Biochemist: A phenylalanine sits amid the strands of this site, with acidic residues nearby. The target is a TF-B3 domain-containing protein from Saliceae, possibly a single domain of it: MEAVNKVLSNSDTANKRLEFPVRSLQAFPMPDGQNSMEFVAFDRLQKPWKFKVSIRNEGRYPKPWLNGEWDDYVHEKGLKKGDKVIFTMDDQENGDRIYYIRAERKLFGKQKAVSFGAVKKFSQVE

The starting binder is a nanobody, numbered sequentially along its chain: QVKLEESGGGLVQAGGSLRLSCAASERTLVNYNSAWFRQAPGAEREFVAVILAKGNLTYYADSVKGRFTISRDNAKVTVYLQMNNLKREDTAVYFCAVMRIWSLLGALEKVDYWGQGTQVTVSS

Predicted complex (target, then binder):
């Protein structure tokens, strides 16, 4: 099940946070009285990434964004403006929720898995 | 009823290694997430590592990442914690834990069953 699907802007890669639509907040249930939560998402290499979803009220509307290890993820995967990031969730029968993260890049007009930086382990995405 | 038995604790020099084991009495626990917590004297019990029932996915506290490895043998219904490059601040009682729900990091109240604990002491 899809939680977030976003084509990255310049600010998503430069400002150490991912901004996303308010309707996607339903994938991230907040504890009572709190406007943030932490969760772990696993990439396709089964590497865990700890993220934080926060809601900040600025005047008239909430501004949801995601940080935590977001900047580290961007750098390890070599993400740029125009890449797509996808969070999915798998709801287990026992009531547990497991989050996953992947990235996609258009190459020659098609979305393809790409090699990411030689300093870090390669990630293949579909 | 459900019983978790830890073993493998002891005294070790800084920089050394230990391997902890946690054997479960009931085979149904292969469907649970398994974790290690630790508690130093005078401190609160803290999360160390978890291995999820699904996919053998793992997650580690920052303080142990890269040094500790959690693993599981479902045939033996046993969870392991390999601890390498031990430091004095790793000294604690280590507790095996199992839980059906892994939704909040370090949430002690989500643990369904606890082991009795095994002492790990790291000397300088």
């Amino acid at each position: 099940m899809e939680a977030v699907n976003k084509v990255l802007s310049n600010s998503d890669t430069a400002n150490k946070r991912l901004e996303f639509p308010v309707r996607s907040l339903q994938a991230f249930p907040m504890p009572d009285g709190q406007n943030s939560m932490e969760f772990v998402a696993f990439d396709r290499l089964q590497k865990p990434w700890k993220f934080k979803v926060s809601i900040r009220n600025e005047g008239r509307y909430p501004k949801p964004w995601l940080n935590g290890e977001w900047d580290d993820y961007v750098h390890e995967k070599g993400l740029k403006k125009g890449d797509k990031v996808i969070f999915t969730m798998d709801d287990q029968e026992n009531g547990d929720r497991i989050y996953y993260i992947r990235a996609e890049r258009k190459l020659f007009g098609k979305q393809k898995a790409v090699s990411f930086g030689a300093v870090k382990k390669f990630s293949q995405v579909e | 009823q459900v019983k978790l038995e830890e073993s493998g604790g002891g005294l070790v020099q800084a920089g050394g290694s230990l391997r902890l084991s946690c054997a479960a009495s009931e085979r149904t626990l292969v469907n649970y997430n398994s974790a290690w917590f630790r508690q130093a004297p005078g401190a609160e019990r803290e999360f160390v590592a978890v291995i999820l029932a699904k996919g053998n996915l793992t997650y580690y506290a920052d303080s142990v990442k890269g040094r500790f490895t959690i693993s599981r043998d479902n045939a033996k219904v046993t969870v392991y914690l390999q601890m390498n490059n031990l430091k004095r601040e790793d000294t604690a009682v280590y507790f095996c834990a199992v839980m059906r729900i892994w939704s909040l990091l370090g949430a002690l109240e989500k643990v369904d069953y606890w082991g009795q604990g095994t002492q790990v002491t790291v000397s300088s």

How do they meet?

Structural biologist: The nanobody's CDR2 lies across that phenylalanine, the target's Phe42, while CDR1 and CDR3 hydrogen-bond around the target's Asn94 and Asp96. All structures and binding outcomes here are computed, not measured. Each trial is compared with the parent, the best design so far.

Biochemist: What does Leu52His do in CDR2?

Structural biologist: It underperforms badly in silico. Leucine rests against target Phe42 and Ile98, whereas histidine only grazes Gln92 and Ile98. The pose shifts, creating some CDR3 contacts but breaking the salt bridge from binder Lys54 to target Asp90. A polar ring probably suits this hydrophobic patch poorly.

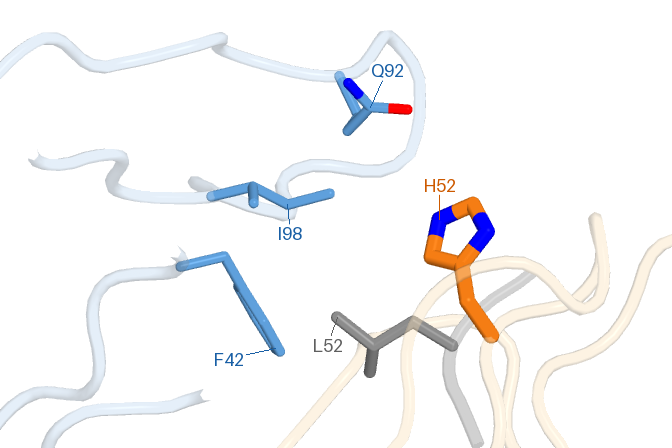
Leu52His near target Phe42, Gln92 and Ile98, with the old side chain gray, the new one orange and target residues blue. Only one of the repeated predictions is pictured each time, with dashes for its possible hydrogen bonds; the text goes by what most predictions agree on, which may be fewer bonds.

Biochemist: And Tyr59Met, also in CDR2?

Structural biologist: That underperforms by a wide margin. Tyrosine lies against target Val40 and Pro48; with methionine, no reliable pose emerges. A flexible chain may be a poor replacement for a flat ring there.

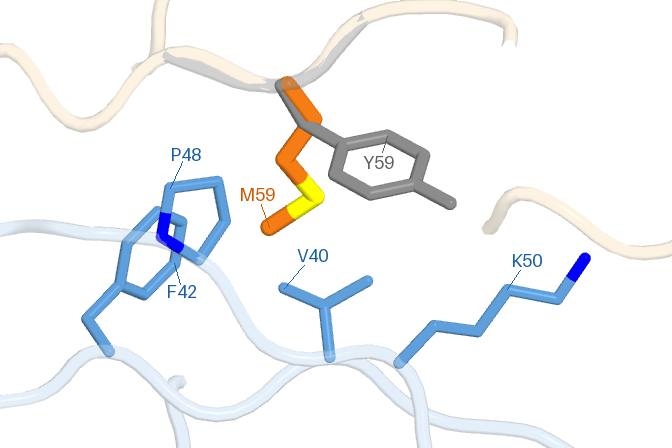
Tyr59Met overlaid on the parent's pose, near target Val40, Phe42, Pro48 and Lys50.

Biochemist: How does Leu57Ile fare in the same loop?

Structural biologist: It underperforms severely. Leucine nestles against target Phe42, Gln46 and Tyr100, but its isomer cannot be placed with confidence. Isoleucine branches closer to the backbone, so shape seems to matter beyond hydrophobicity.

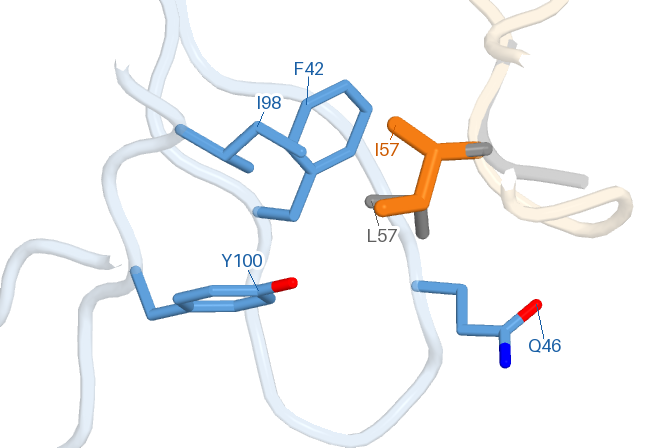
Leu57Ile overlaid on the parent's pose, near target Phe42, Gln46, Ile98 and Tyr100.

Biochemist: What about Leu57Phe/Trp102Arg?

Structural biologist: The pair heavily underperforms in silico, leaving the pose uncertain. It enlarges the side chain facing target Phe42 and puts a charge on the CDR3 residue that makes a backbone hydrogen bond to target Asp96. Either change could be responsible.

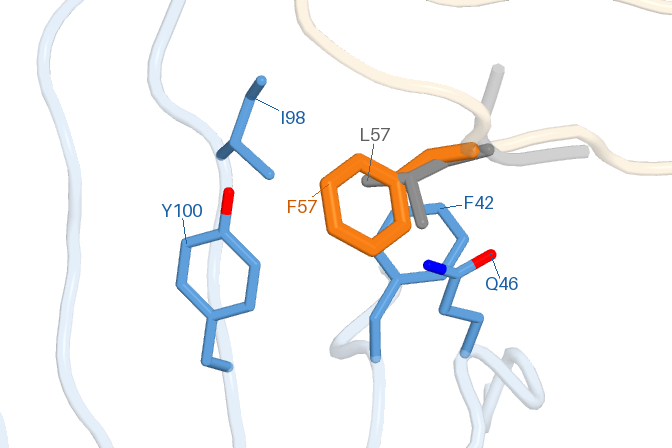
Leu57Phe near target Phe42, Gln46, Ile98 and Tyr100.

Biochemist: And Leu57Asp?

Structural biologist: It greatly underperforms, with no dependable pose. A short carboxylate presumably cannot reproduce leucine's fit against target Phe42 and Tyr100, and burying a charge is costly.

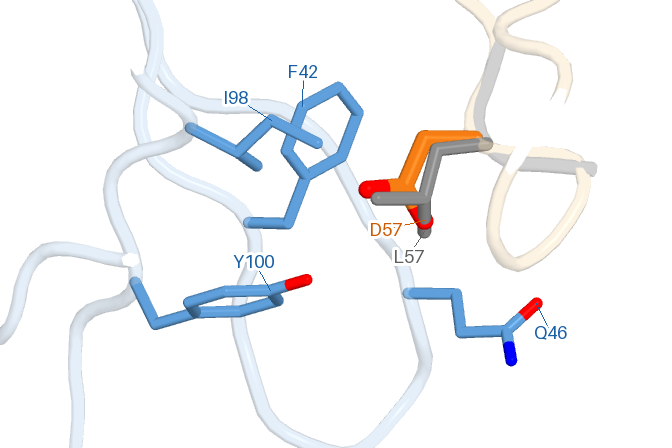
Leu57Asp overlaid on the parent's pose, near target Phe42, Gln46, Ile98 and Tyr100.

Biochemist: What happens with Leu105Glu in CDR3?

Structural biologist: The variant underperforms sharply, and its placement becomes unreliable. This leucine has no consistent contact with the target, so the contacts leave the result unexplained.

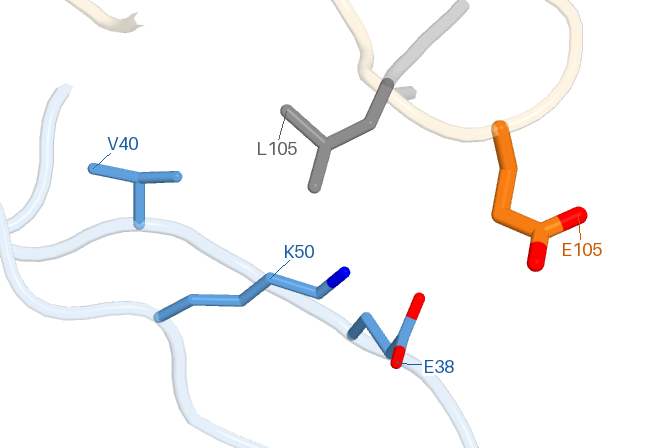
Leu105Glu overlaid on the parent's pose, near target Glu38, Val40 and Lys50.

Biochemist: How about Trp102Phe?

Structural biologist: In silico it underperforms by a long way, without a settled pose. Tryptophan's hydrogen bond to target Asp96 is a backbone one, which phenylalanine could also make. Perhaps the larger ring helps shape CDR3.

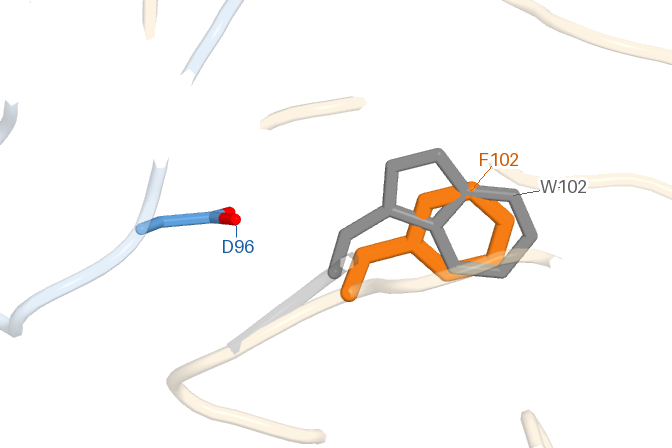
Trp102Phe overlaid on the parent's pose, near target Asp96.

Biochemist: What does Gly55Trp do in CDR2?

Structural biologist: It underperforms drastically. Glycine just brushes target Gln46, and tryptophan yields no trustworthy complex. The loop may need glycine's backbone freedom, or lack room for an indole.

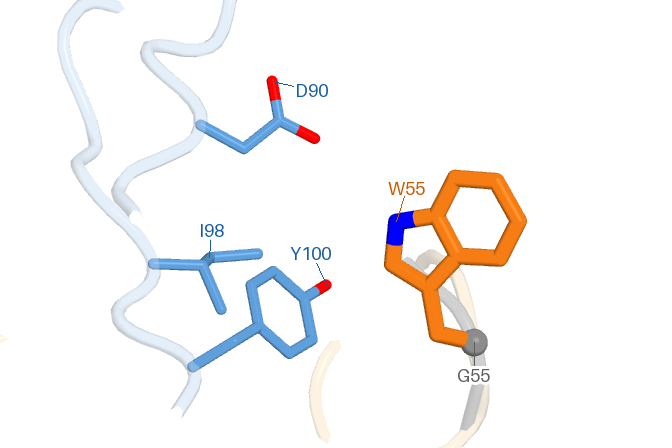
Gly55Trp overlaid on the parent's pose, near target Asp90, Ile98 and Tyr100.

Biochemist: And Leu57Gly/Leu105Phe?

Structural biologist: Together they underperform badly, and the pose is unresolved. Glycine removes the side chain that meets target Phe42, Gln46 and Tyr100, while phenylalanine adds bulk to CDR3. Their effects cannot be separated.

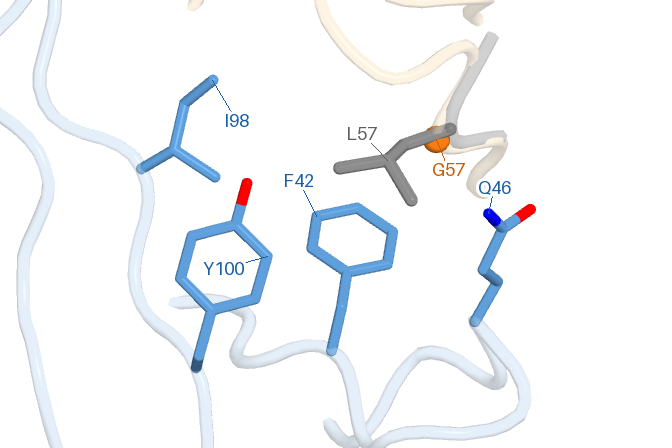
Leu57Gly overlaid on the parent's pose, near target Phe42, Gln46, Ile98 and Tyr100.

Biochemist: What about Leu105Thr?

Structural biologist: It too underperforms heavily, with no convincing placement. No steady leucine contact is there to lose, so an indirect effect on CDR3 is possible. The starting design remains the parent.

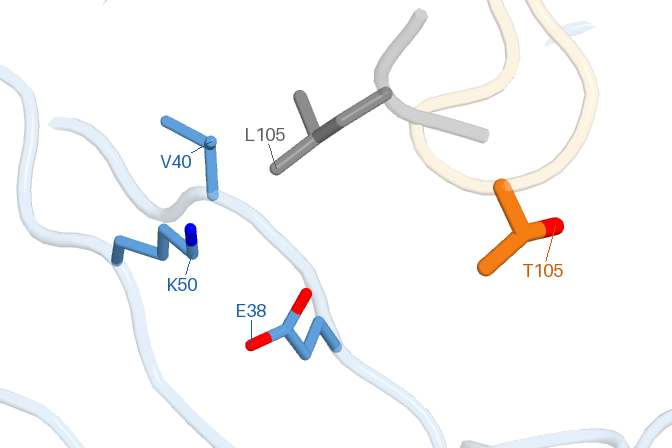
Leu105Thr overlaid on the parent's pose, near target Glu38, Val40 and Lys50.

Biochemist: How does Thr58Ala/Leu104Val do?

Structural biologist: This pair outperforms the parent in silico and replaces it. In CDR2, alanine skims target Phe42 and Pro48, as threonine does. In CDR3, where Leu104 has no stable contact, valine settles against target Glu38, Phe39, Val40 and Lys50. Binder Leu57 also reaches target Ile98, and binder Leu105 meets target Glu38. Compact valine may let the loop sit closer to the strands, though neither substitution is tested alone.

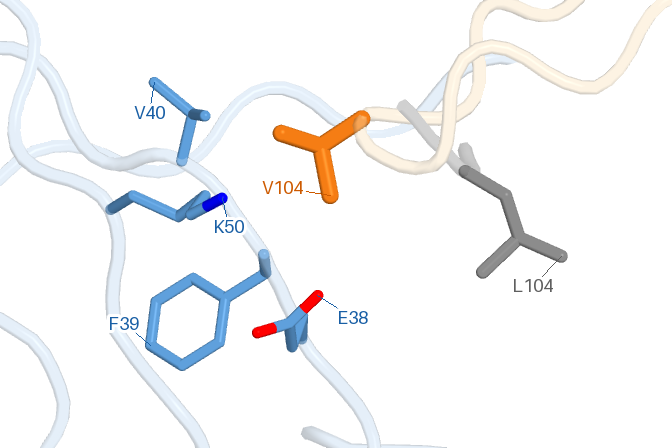
Leu104Val near target Glu38, Phe39, Val40 and Lys50, with the old binder overlaid on the new pose.

Biochemist: What does Trp102Phe do in this parent?

Structural biologist: It underperforms, though less drastically than before. Both rings lie against target Val40, and phenylalanine makes a backbone hydrogen bond to target Asp96, but binder Val104 loses touch with target Phe39. That again suggests tryptophan supports the loop's shape, and it stays.

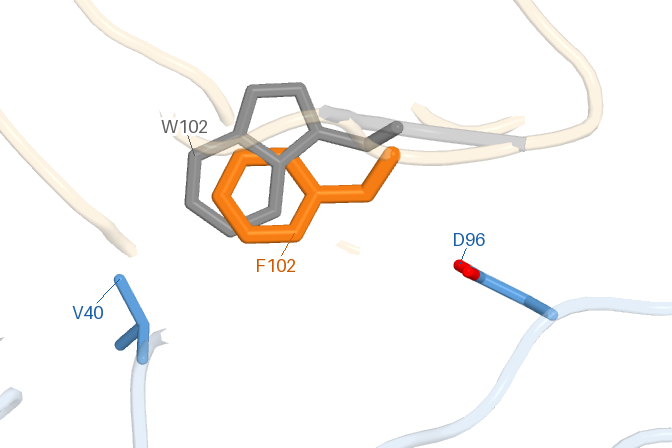
Trp102Phe near target Val40 and Asp96.

Biochemist: And Leu52Asp?

Structural biologist: It underperforms enormously, giving no credible pose. Like histidine, aspartate brings polarity to where leucine covers target Phe42 and Ile98, which probably call for a nonpolar partner.

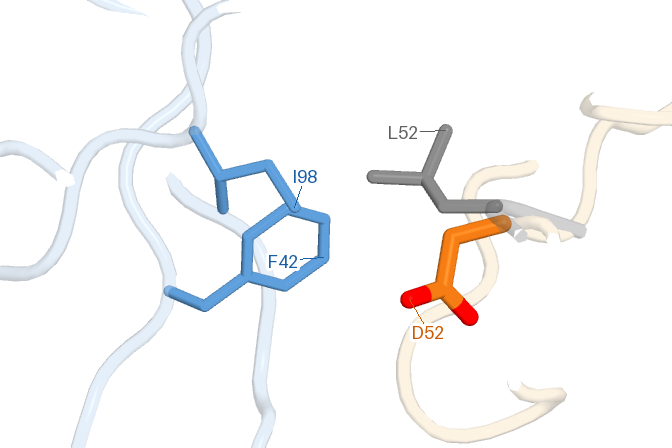
Leu52Asp overlaid on the parent's pose, near target Phe42 and Ile98.

Biochemist: How does Leu105Thr fare in this background?

Structural biologist: Here it outperforms the parent in silico and is carried forward. Leucine presses against target Glu38, whereas threonine only brushes it. A small polar group may suit that acidic neighbor, but the earlier loss with the same substitution suggests any benefit depends on Thr58Ala/Leu104Val being present.

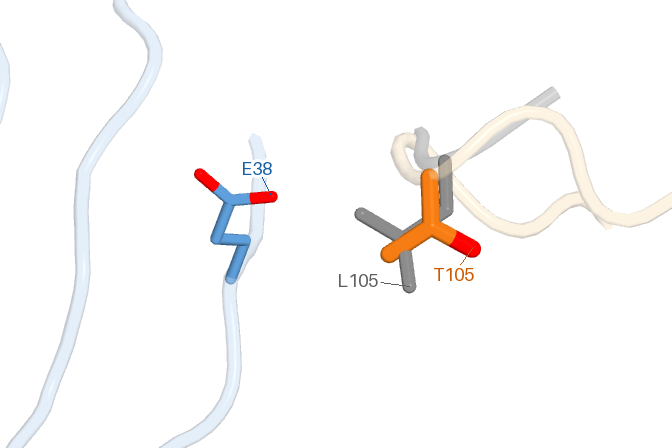
Leu105Thr near target Glu38.

Biochemist: What about Ala53Val/Tyr59Asp in CDR2?

Structural biologist: The combination underperforms severely, with no reliable docking. Valine enlarges a residue that grazes target Asn94, and aspartate removes the ring from target Val40 and Pro48. Losing that ring would fit the methionine result, but valine may contribute too.

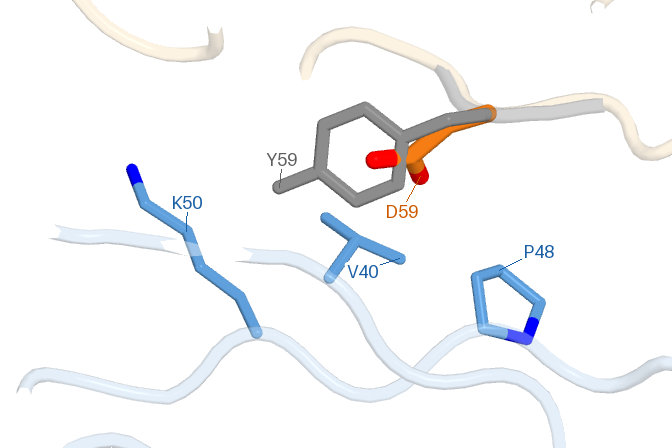
Tyr59Asp overlaid on the parent's pose, near target Val40, Pro48 and Lys50.

Biochemist: And Asp112Glu in CDR3?

Structural biologist: It outperforms the parent in silico and is kept. Neither acid makes steady contact with the target. Elsewhere, binder Trp102 gains a backbone hydrogen bond to target Asp96 and binder Thr105 hydrogen-bonds to target Glu38, while binder Arg100 loses a bond to the backbone of target Asn94. The longer side chain presumably adjusts the loop indirectly.

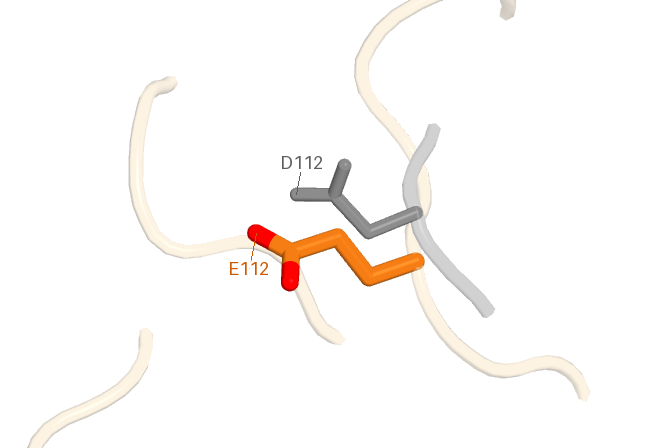
Asp112Glu, with no target residue close enough to be drawn.

Biochemist: Which design is best overall?

Structural biologist: The one carrying Thr58Ala/Leu104Val/Leu105Thr/Asp112Glu, which far outperforms the start in silico and has a confidently predicted interface: QVKLEESGGGLVQAGGSLRLSCAASERTLVNYNSAWFRQAPGAEREFVAVILAKGNLAYYADSVKGRFTISRDNAKVTVYLQMNNLKREDTAVYFCAVMRIWSVTGALEKVEYWGQGTQVTVSS

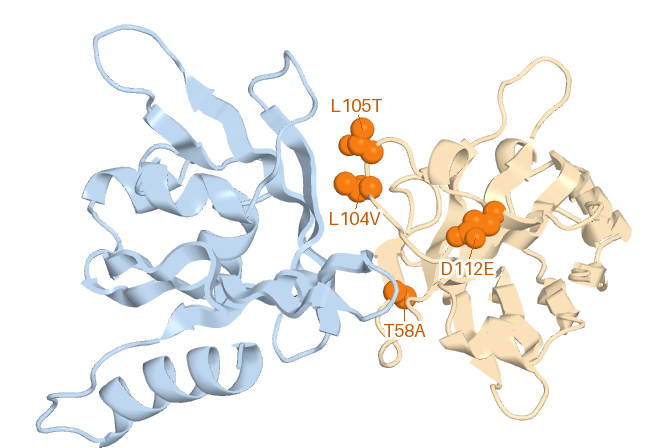
The final complex, target pale blue and binder pale orange, with side chains that differ from the start as orange spheres.

Biochemist: So what does this target want from a binder?

Structural biologist: The predictions favor a closely fitted hydrophobic CDR2: Leu52 against target Phe42 and Ile98, Leu57 against target Phe42, Gln46 and Tyr100, and the Tyr59 ring over target Val40, Pro48 and Lys50. Around that core, binder Lys54 pairs with target Asp90 and binder Asn33 hydrogen-bonds to target Asp96, though neither is varied here.

In CDR3 they favor the large Trp102 ring on target Val40 and compact Val104, introduced with Ala58, along target Glu38 to Val40. In that setting, Thr105 offers target Glu38 a hydrogen bond, with Glu112 apparently helping from a distance.

They disfavor polar replacements for binder Leu52, altered shape or charge at Leu57, loss of the Tyr59 ring, bulk at Gly55 and a smaller ring at Trp102. They also warn against judging binder position 105 apart from the rest of the design.